Antibody Changes Against a Gamma-Glutamylcyclotransferase Family Protein

The target, a gamma-glutamylcyclotransferase family protein from the PVC group: MTQRLFVYGTLKRGLSRHAALAGQRFLGPGRTQPHYRLYVVADFPGLVRVADGAGRSIRGEVWEVSEACLRRLDEIEGVADALFYRAPVELTPPFDDRPVLAYLYAAPVRRLREFPGDEWPYRSSHPAD

The starting antibody Fv, with its heavy chain (HC) and light chain (LC) each numbered sequentially: VH: EVQLVESGGGLVQPGGSLRLSCAASGFTLNHISIHWVRQAPGKGLEWVASIFVSKGVTSYADSVKGRFTISADTSKNTAYLQMNSLRAEDTAVYYCARDGNDRDSDGKLILVTYMAYWGQGTLVTVSS VL: DIQMTQSPSSLSASVGDRVTITCRASQSIEIQLAWYQQKPGKAPKLLIYSADDLQSGVPSRFSGSRSGTDFTLTISSLQPEDFATYYCQQNWDTPYTFGQGTKVEIK

Folding the sequences together gives this model.
């Protein structure tokens, strides 16, 4: 059994935790609906869902992952300790036709800075597609 | 009760390697950052590397990228700094430090990323 | 890289004096600045975090403030144990740079 996972931080190809997706299937680049904000935590990002009209569209990658991979990722993401939680994420086409999960940041953001770009780790937003 | 003890410093020739250890007690490494900060004799403080242990997220100063590797072993409650291709300018006292991360009364993580607890340092001398 | 510029590099003061030390960031870091105290032969000790929050166990004569990219550490009435070197550090972005330090000496 497999699930779709949107990754937007250190799990992305070429970044420091990408090896945790070894053996999983890359489906393509993805982008959230404009209902999210990305915060800088301890040199990794945390995605937070916010009220409509207050958010941004965040770029990342969509992967097909096994349940075994999700169990490993839950440990890495500190789900048991409420650092992150796994939940559906709202994506734009072509990944809006099936449920896609993401790790959303669960701890307070009031002392964190918002990431200035729309794709970690790039501090400038991409030109419009 | 929080304690950090560095070890593994010593005299090494240029191009050599050392592995520093940072043994933690009074807390577990989960969901905290460990930092290495160095101070050359008579000089100021320089951040070297950090790791957020549970996520394995690492970062490095440009002066050490590709030569130094920070890691942690939660089963031994110990962080490490592997230093390769050492240069004379790496001569310093090396401190490990942890952040002020804690849990609130509801058990939720409170992230305080400033270096709240420090060890006493270990001297590394790179000289022929 | 974010440059952290401290001033002065050193100062001489008497017990009871009000001492101010400044730290300027080369770009906005909002409130993500800490102050540390270091005595000779000892590890640094955190005094102030988030620009103006006093670390537990630090005397209330220490305070921090911010105006834009300018940060100030104030010791309202200098005590004998406050003769040390003080460093600021930003944690806005890697590398987490320190200021060059300010040595506070007895006059």
């Amino acid at each position: 059994m497999t699930q779709r996972l949107f990754v937007y931080g250190t799990l992305k190809r070429g970044l420091s935790r990408h090896a945790a997706l070894a053996g999983q299937r890359f489906l393509g680049p993805g982008r959230t609906q404009p209902h999210y904000r990305l915060y800088v935590v301890a040199d990794f990002p945390g995605l937070v869902r916010v009220a409509d009209g207050a958010g941004r569209s965040i770029r990342g990658e969509v992967w097909e992952v096994s349940e075994a991979c999700l169990r490993r990722l839950d440990e890495i993401e500190g789900v048991a300790d409420a650092l992150f939680y796994r939940a559906p994420v709202e994506l734009t086409p072509p990944f809006d036709d099936r449920p896609v999960l993401a790790y959303l940041y669960a701890a307070p953001v009031r002392r964190l800075r918002e990431f200035p770009g729309d794709e970690w780790p790039y501090r400038s937003s991409h030109p419009a597609d | 009760e929080v304690q950090l003890v560095e070890s593994g410093g010593g005299l090494v020739q240029p191009g050599g390697s050392l592995r520093l250890s940072c043994a933690a007690s009074g807390f577990t490494l989960n969901h905290i950052s460990i930092h290495w900060v160095r101070q050359a004799p008579g000089k100021g403080l320089e951040w070297v590397a950090s790791i957020f242990v549970s996520k394995g997220v690492t970062s490095y100063a440009d002066s050490v990228k590709g030569r130094f590797t920070i890691s942690a072993d939660t089963s031994k409650n110990t962080a490490y700094l592997q230093m390769n291709s050492l240069r004379a300018e790496d001569t310093a006292v090396y401190y490990c430090a942890r952040d002020g991360n804690d849990r609130d009364s509801d058990g939720k993580l409170i992230l305080v990323t400033y270096m709240a607890y420090w060890g006493q340092g270990t001297l590394v001398t790179v000289s022929s | 890289d974010i440059q952290m510029t401290q001033s002065p590099s050193s100062l001489s003061a008497s017990v009871g004096d009000r001492v101010t030390i400044t730290c300027r960031a080369s770009q906005s870091i909002e409130i993500q600045l800490a102050w540390y105290q270091q005595k000779p032969g000892k590890a640094p000790k955190l005094l102030i975090y988030s620009a103006d929050d006093l670390q537990s166990g630090v005397p209330s004569r220490f305070s921090g403030s911010r105006s834009g990219t300018d940060f100030t550490l104030t010791i309202s009435s200098l005590q004998p144990e406050d003769f040390a070197t003080y460093y600021c550090q930003q944690n806005w972005d890697t590398p987490y740079t320190f200021g060059q330090g300010t040595k506070v000496e007895i006059k």

All structures and binding effects here are computed predictions, not laboratory measurements.

What happens with HC K55→E + HC I110→Y + LC W92→D? HC K55 forms a salt bridge with target E77, rests against F44 and L83, and has a backbone hydrogen bond to R17. HC I110 contacts target P108, and LC W92 lies against target R113, bonding to it through the backbone. Computed binding goes down sharply, and no reliable pose emerges. Repulsion between the new glutamate and target E77 is one possible cause.

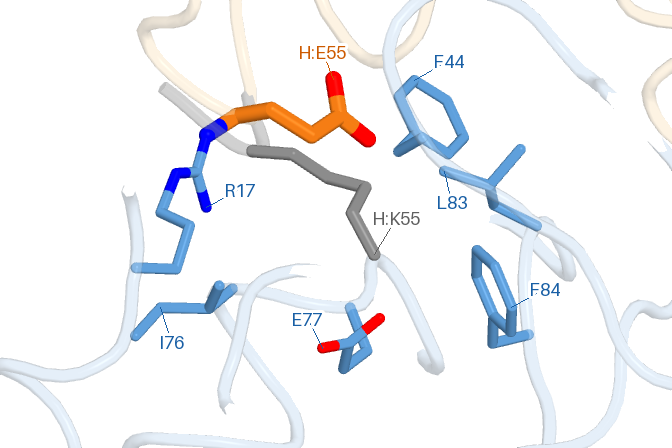
HC K55→E near target R17, F44 and E77, with the old side chain gray, the new one orange and target residues blue. In every panel, a dashed line is a polar contact in that particular model; a bond that most other predictions lack is treated as absent in the text.

How does HC H31→D + HC G56→P fare? HC H31 touches and hydrogen-bonds to target D81, while HC G56 grazes target R17. The pair is expected to hurt badly. The binding geometry becomes uncertain, but aspartate may repel target D81, and proline may distort the loop.

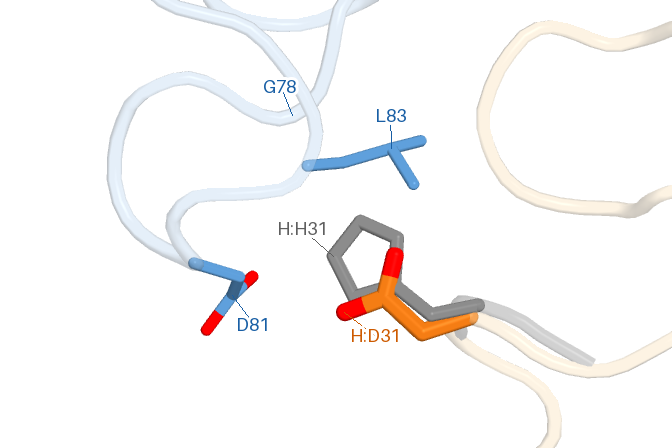
HC H31→D overlaid on the parent's pose, near target G78, D81 and L83.

HC R103 lies against target D81 in a salt bridge, and LC Y96 just reaches target D43. What does HC R103→S + LC Y96→F do? Computed binding goes far down, leaving no dependable model of the complex. Serine cannot replace the charge pairing, which is a plausible explanation, though the missing tyrosine hydroxyl could also matter.

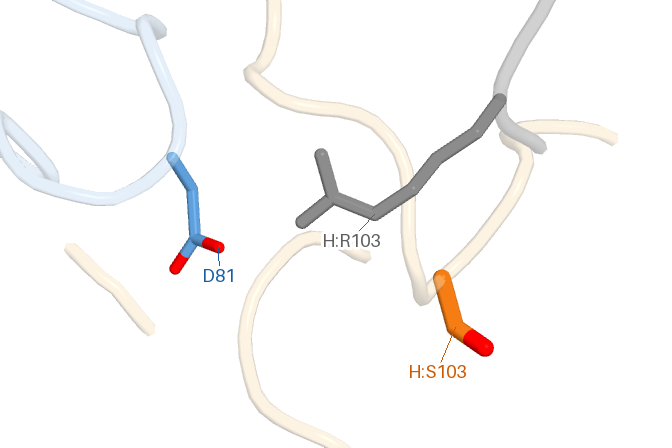
HC R103→S overlaid on the parent's pose, beside target D81.

What follows from HC H31→F + LC W92→Y, which replaces the rings meeting target D81 and R113, respectively? Computed binding stays about level, and the parent is kept. HC F31 finds no stable contact, while LC Y92 retains the packing and backbone hydrogen bond to target R113. A smaller ring seems sufficient there.

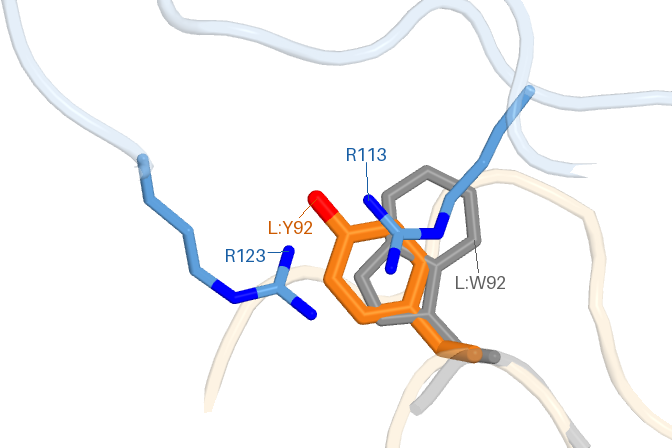
LC W92→Y beside target R113 and R123.

HC V57 sits against target D43 and F44, and LC T94 brushes target D43. How does HC V57→W + LC T94→R compare with the parent? It is expected to hurt severely, and the antibody cannot be placed reliably. Both replacements are much larger, so crowding may outweigh any attraction between arginine and target D43.

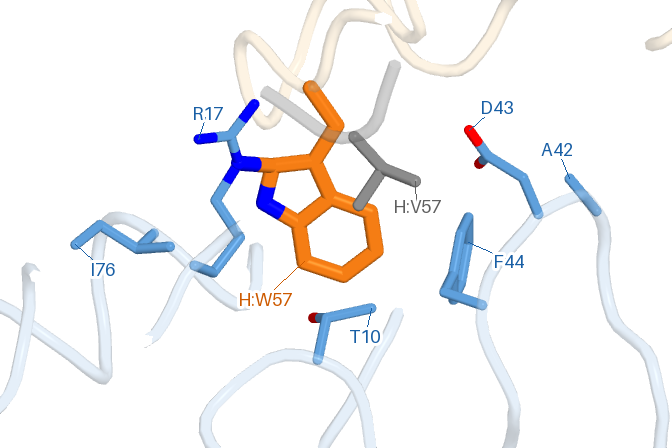
HC V57→W near target R17, A42, D43 and F44.

What about HC K55→I + HC I110→L + LC D93→N? HC K55 pairs with target E77, HC I110 touches target P108, and LC D93 forms salt bridges with target R113 and R123. Computed binding goes down steeply, with no trustworthy pose. Losing charge pairs on both chains could explain this.

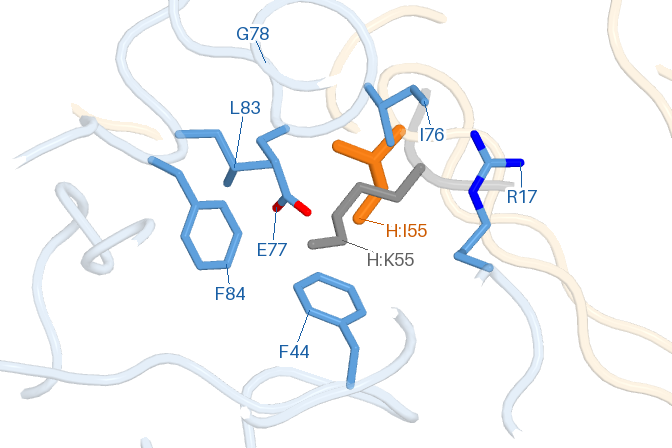
HC K55→I among target R17, F44, E77 and L83.

Where does HC H31→Y + LC W92→Y lead, again replacing the partners of target D81 and R113? Little difference in binding is predicted, so the parent stays. HC Y31 hydrogen-bonds to target D81 and lies against both D81 and L83, while LC Y92 preserves the tryptophan's interactions. The added contact brings no evident gain.

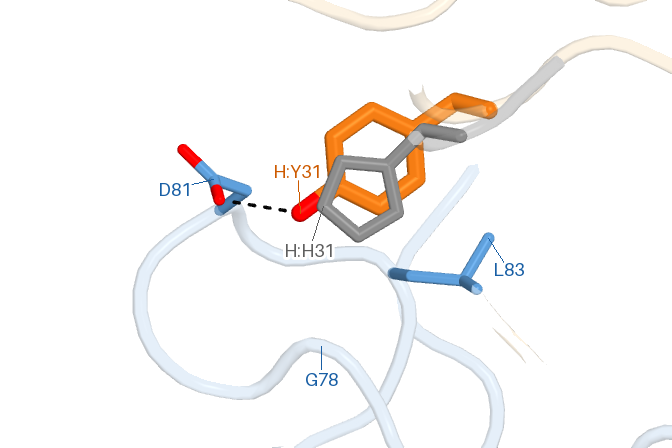
HC H31→Y near target G78, D81 and L83.

HC S59 only skims target D43, whereas LC D53 has a salt bridge to target R111. What is the effect of HC S59→P + LC D53→N? This variant is expected to hurt, and its pose is uncertain. Asparagine gives up the charge and proline may strain the backbone, so either could be responsible.

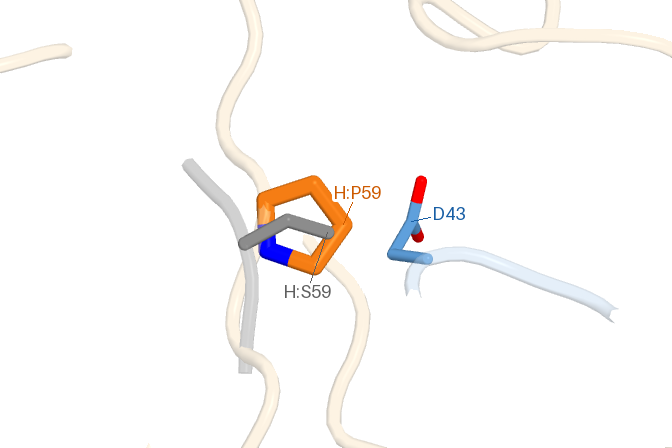
HC S59→P beside target D43.

How does the design respond to HC H31→N + HC F52→Q? HC H31 bonds to target D81, and HC F52 nestles against target A42, F44 and L83. Computed binding goes down heavily, and the new contacts cannot be assigned. Polar glutamine is probably a poor substitute for a ring on this hydrophobic patch, although the asparagine may contribute.

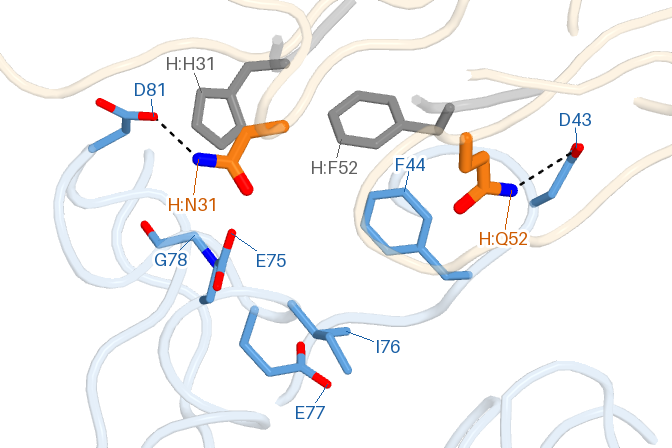
HC H31→N + HC F52→Q near target F44, E77 and D81.

What comes of LC S50→G + LC D93→N? LC S50 lightly touches target R111, and LC D93 pairs with target R113 and R123. Computed binding is essentially unchanged, and the variant is not adopted. LC G50 still grazes target R111, and LC N93 hydrogen-bonds to target R113. These salt bridges appear dispensable, casting suspicion on the HC changes that earlier accompanied LC D93→N.

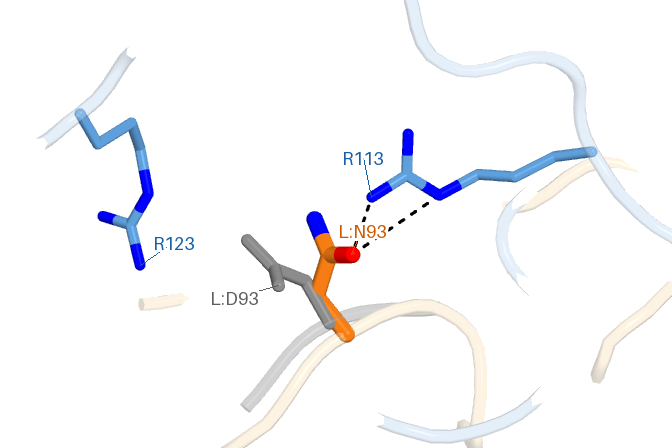
LC D93→N beside target R113 and R123.

LC Q32 makes only glancing contact with target R111, L112 and R113, while LC W92 rests on target R113. What does LC Q32→H + LC W92→Y bring? Computed binding goes up, and this variant becomes the parent. LC H32 settles against target L112 and R113, and LC Y92 keeps the packing and backbone bond to target R113. Earlier variants with LC Y92 were neutral, suggesting that the histidine ring supplies the gain, though it is not tested alone.

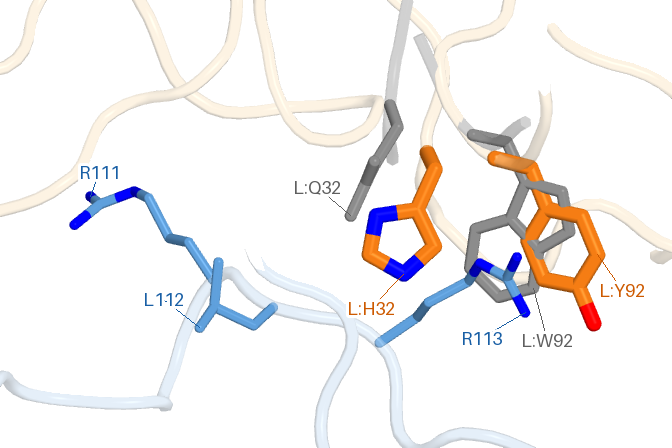
LC Q32→H + LC W92→Y beside target R111, L112 and R113.

How does HC F52→L + HC V57→I affect this parent? HC F52 contacts target A42, F44 and L83, and HC V57 contacts target D43 and F44. The pair is expected to hurt greatly and yields no reliable pose. Both side chains remain hydrophobic, so shape probably matters around target F44 as well.

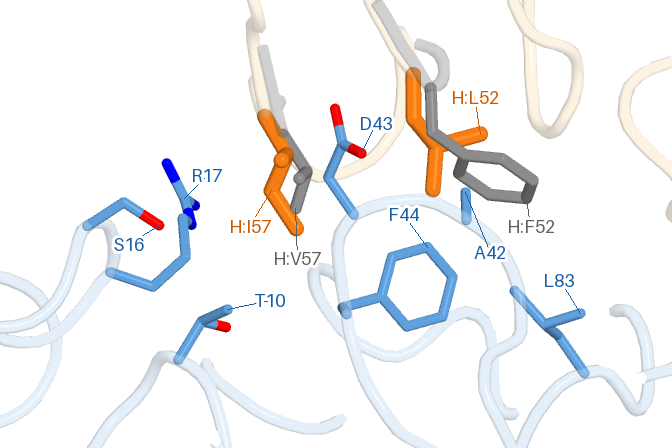
HC F52→L + HC V57→I near target A42, D43, F44 and L83.

What results from HC H31→F + HC I32→V + HC G56→L? HC H31 bonds to target D81, HC I32 has no lasting target contact, and HC G56 brushes target R17. Computed binding goes up strongly, and all three changes carry forward. HC F31 lies against target G78 and D81, HC L56 leans on target R17, and HC V32 has no stable contact. HC K55 loses its backbone bond to target R17 but reaches T10, while HC S54 gains hydrogen bonds to target R17 and the I76 backbone. Since HC F31 brought no gain in an earlier pairing, a resettling of the loop around the leucine may be important.

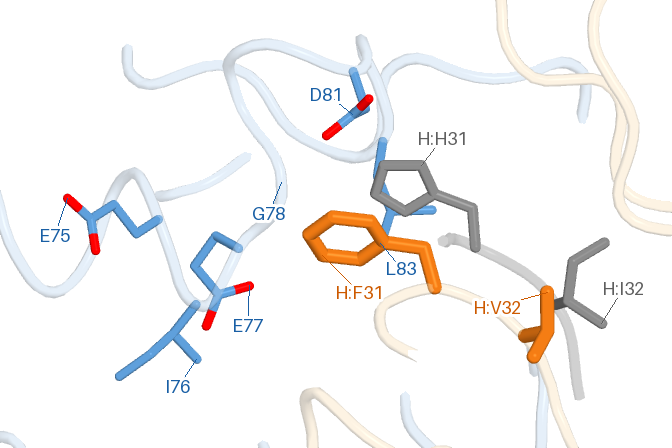
HC H31→F + HC I32→V near target I76, G78, D81 and L83.

HC V53 has no persistent target contact, and HC K108 just reaches target A82. What does HC V53→P + HC K108→N do? It is expected to help and becomes the parent. HC N108 hydrogen-bonds to the backbone of target A106 and rests against A106 and A107. HC R103 and HC L109 gain bonds to the target backbone at D81 and A82, respectively, while some packing on target F44, F84 and R111 is lost. The shorter asparagine may seat its loop better, and HC P53, still without stable contact, may stiffen its own.

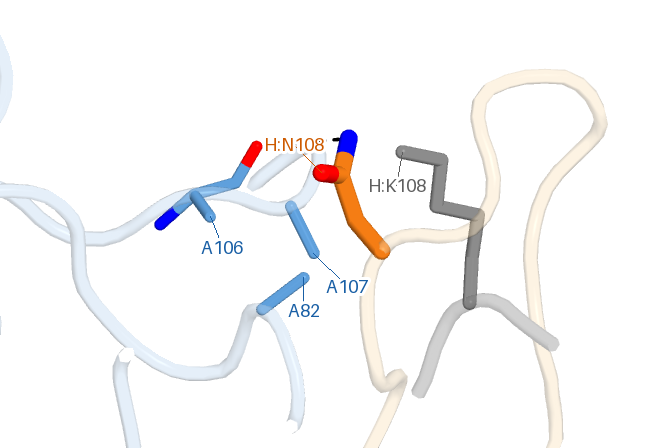
HC K108→N beside target A82, A106 and A107.

How does HC F31→Q + HC L109→Y + LC Y92→W fare? HC F31 covers target G78 and D81, and LC Y92 engages target R113. HC L109 contacts target D81 and L83 and shares a backbone hydrogen bond with A82. Computed binding goes down sharply, with no dependable pose. Tryptophan was accommodated at LC 92 before, so losing the HC 31 ring or crowding HC 109 seems the likelier cause.

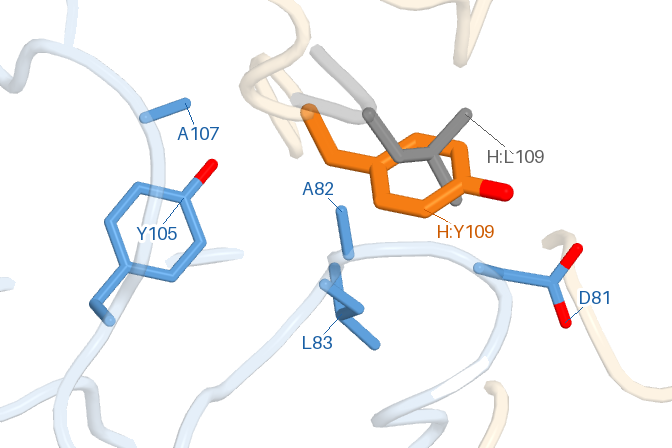
HC L109→Y overlaid on the parent's pose, near target D81, A82, L83 and Y105.

What happens with HC F31→W + HC L109→A, which enlarges the ring over target G78 and D81 and shortens the side chain against target D81 and L83? The variant is expected to hurt a great deal. HC W31 contacts target E77, G78 and L83 and hydrogen-bonds to D81, and LC Y49 reaches target R111, but HC A109 only skims the surface. HC S54 loses its bond to target I76, and HC N108 its hold on target A106. Alanine may leave a gap, or tryptophan may displace neighboring loops.

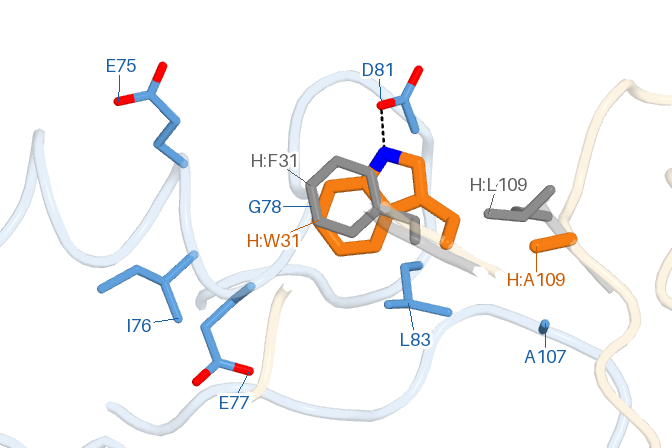
HC F31→W + HC L109→A near target E77, G78, D81, L83 and A107.

The best design overall carries HC H31→F + HC I32→V + HC V53→P + HC G56→L + HC K108→N + LC Q32→H + LC W92→Y. Its computed binding is far above that of the starting antibody, and its interface is modelled with confidence.

Its sequence: VH: EVQLVESGGGLVQPGGSLRLSCAASGFTLNFVSIHWVRQAPGKGLEWVASIFPSKLVTSYADSVKGRFTISADTSKNTAYLQMNSLRAEDTAVYYCARDGNDRDSDGNLILVTYMAYWGQGTLVTVSS VL: DIQMTQSPSSLSASVGDRVTITCRASQSIEIHLAWYQQKPGKAPKLLIYSADDLQSGVPSRFSGSRSGTDFTLTISSLQPEDFATYYCQQNYDTPYTFGQGTKVEIK

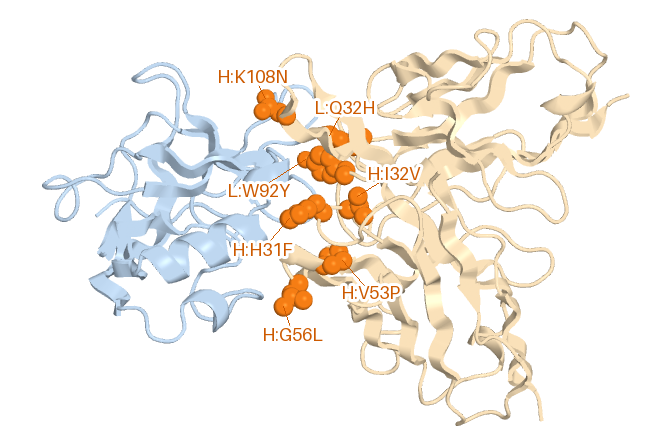
The final complex, with the target pale blue, the antibody pale orange and side chains that differ from the start as orange spheres.

For this target, the predictions favor closely fitted hydrophobic side chains flanked by complementary charges. HC F52 and HC V57 cover target A42 to F44, while HC L109 and HC L111 meet target L83. Positive HC K55 and HC R103 pair with target E77 and D81, and negative LC D53 pairs with target R111. At LC 93, a neutral hydrogen-bonding residue appears sufficient.

The favored combinations also fill loosely contacted edges, with leucine at HC 56 against target R17, asparagine at HC 108 against the target A106 backbone, and histidine at LC 32 against target L112 and R113. They keep aromatic rings at HC 31 and LC 92. Because the changes came in groups, the cautions for single positions are inferences: avoid acids facing target E77 or D81, loss of the charges at HC 55, HC 103 or LC 53, proline at HC 56 or HC 59, and altered size or shape at HC 52, HC 57 or HC 109.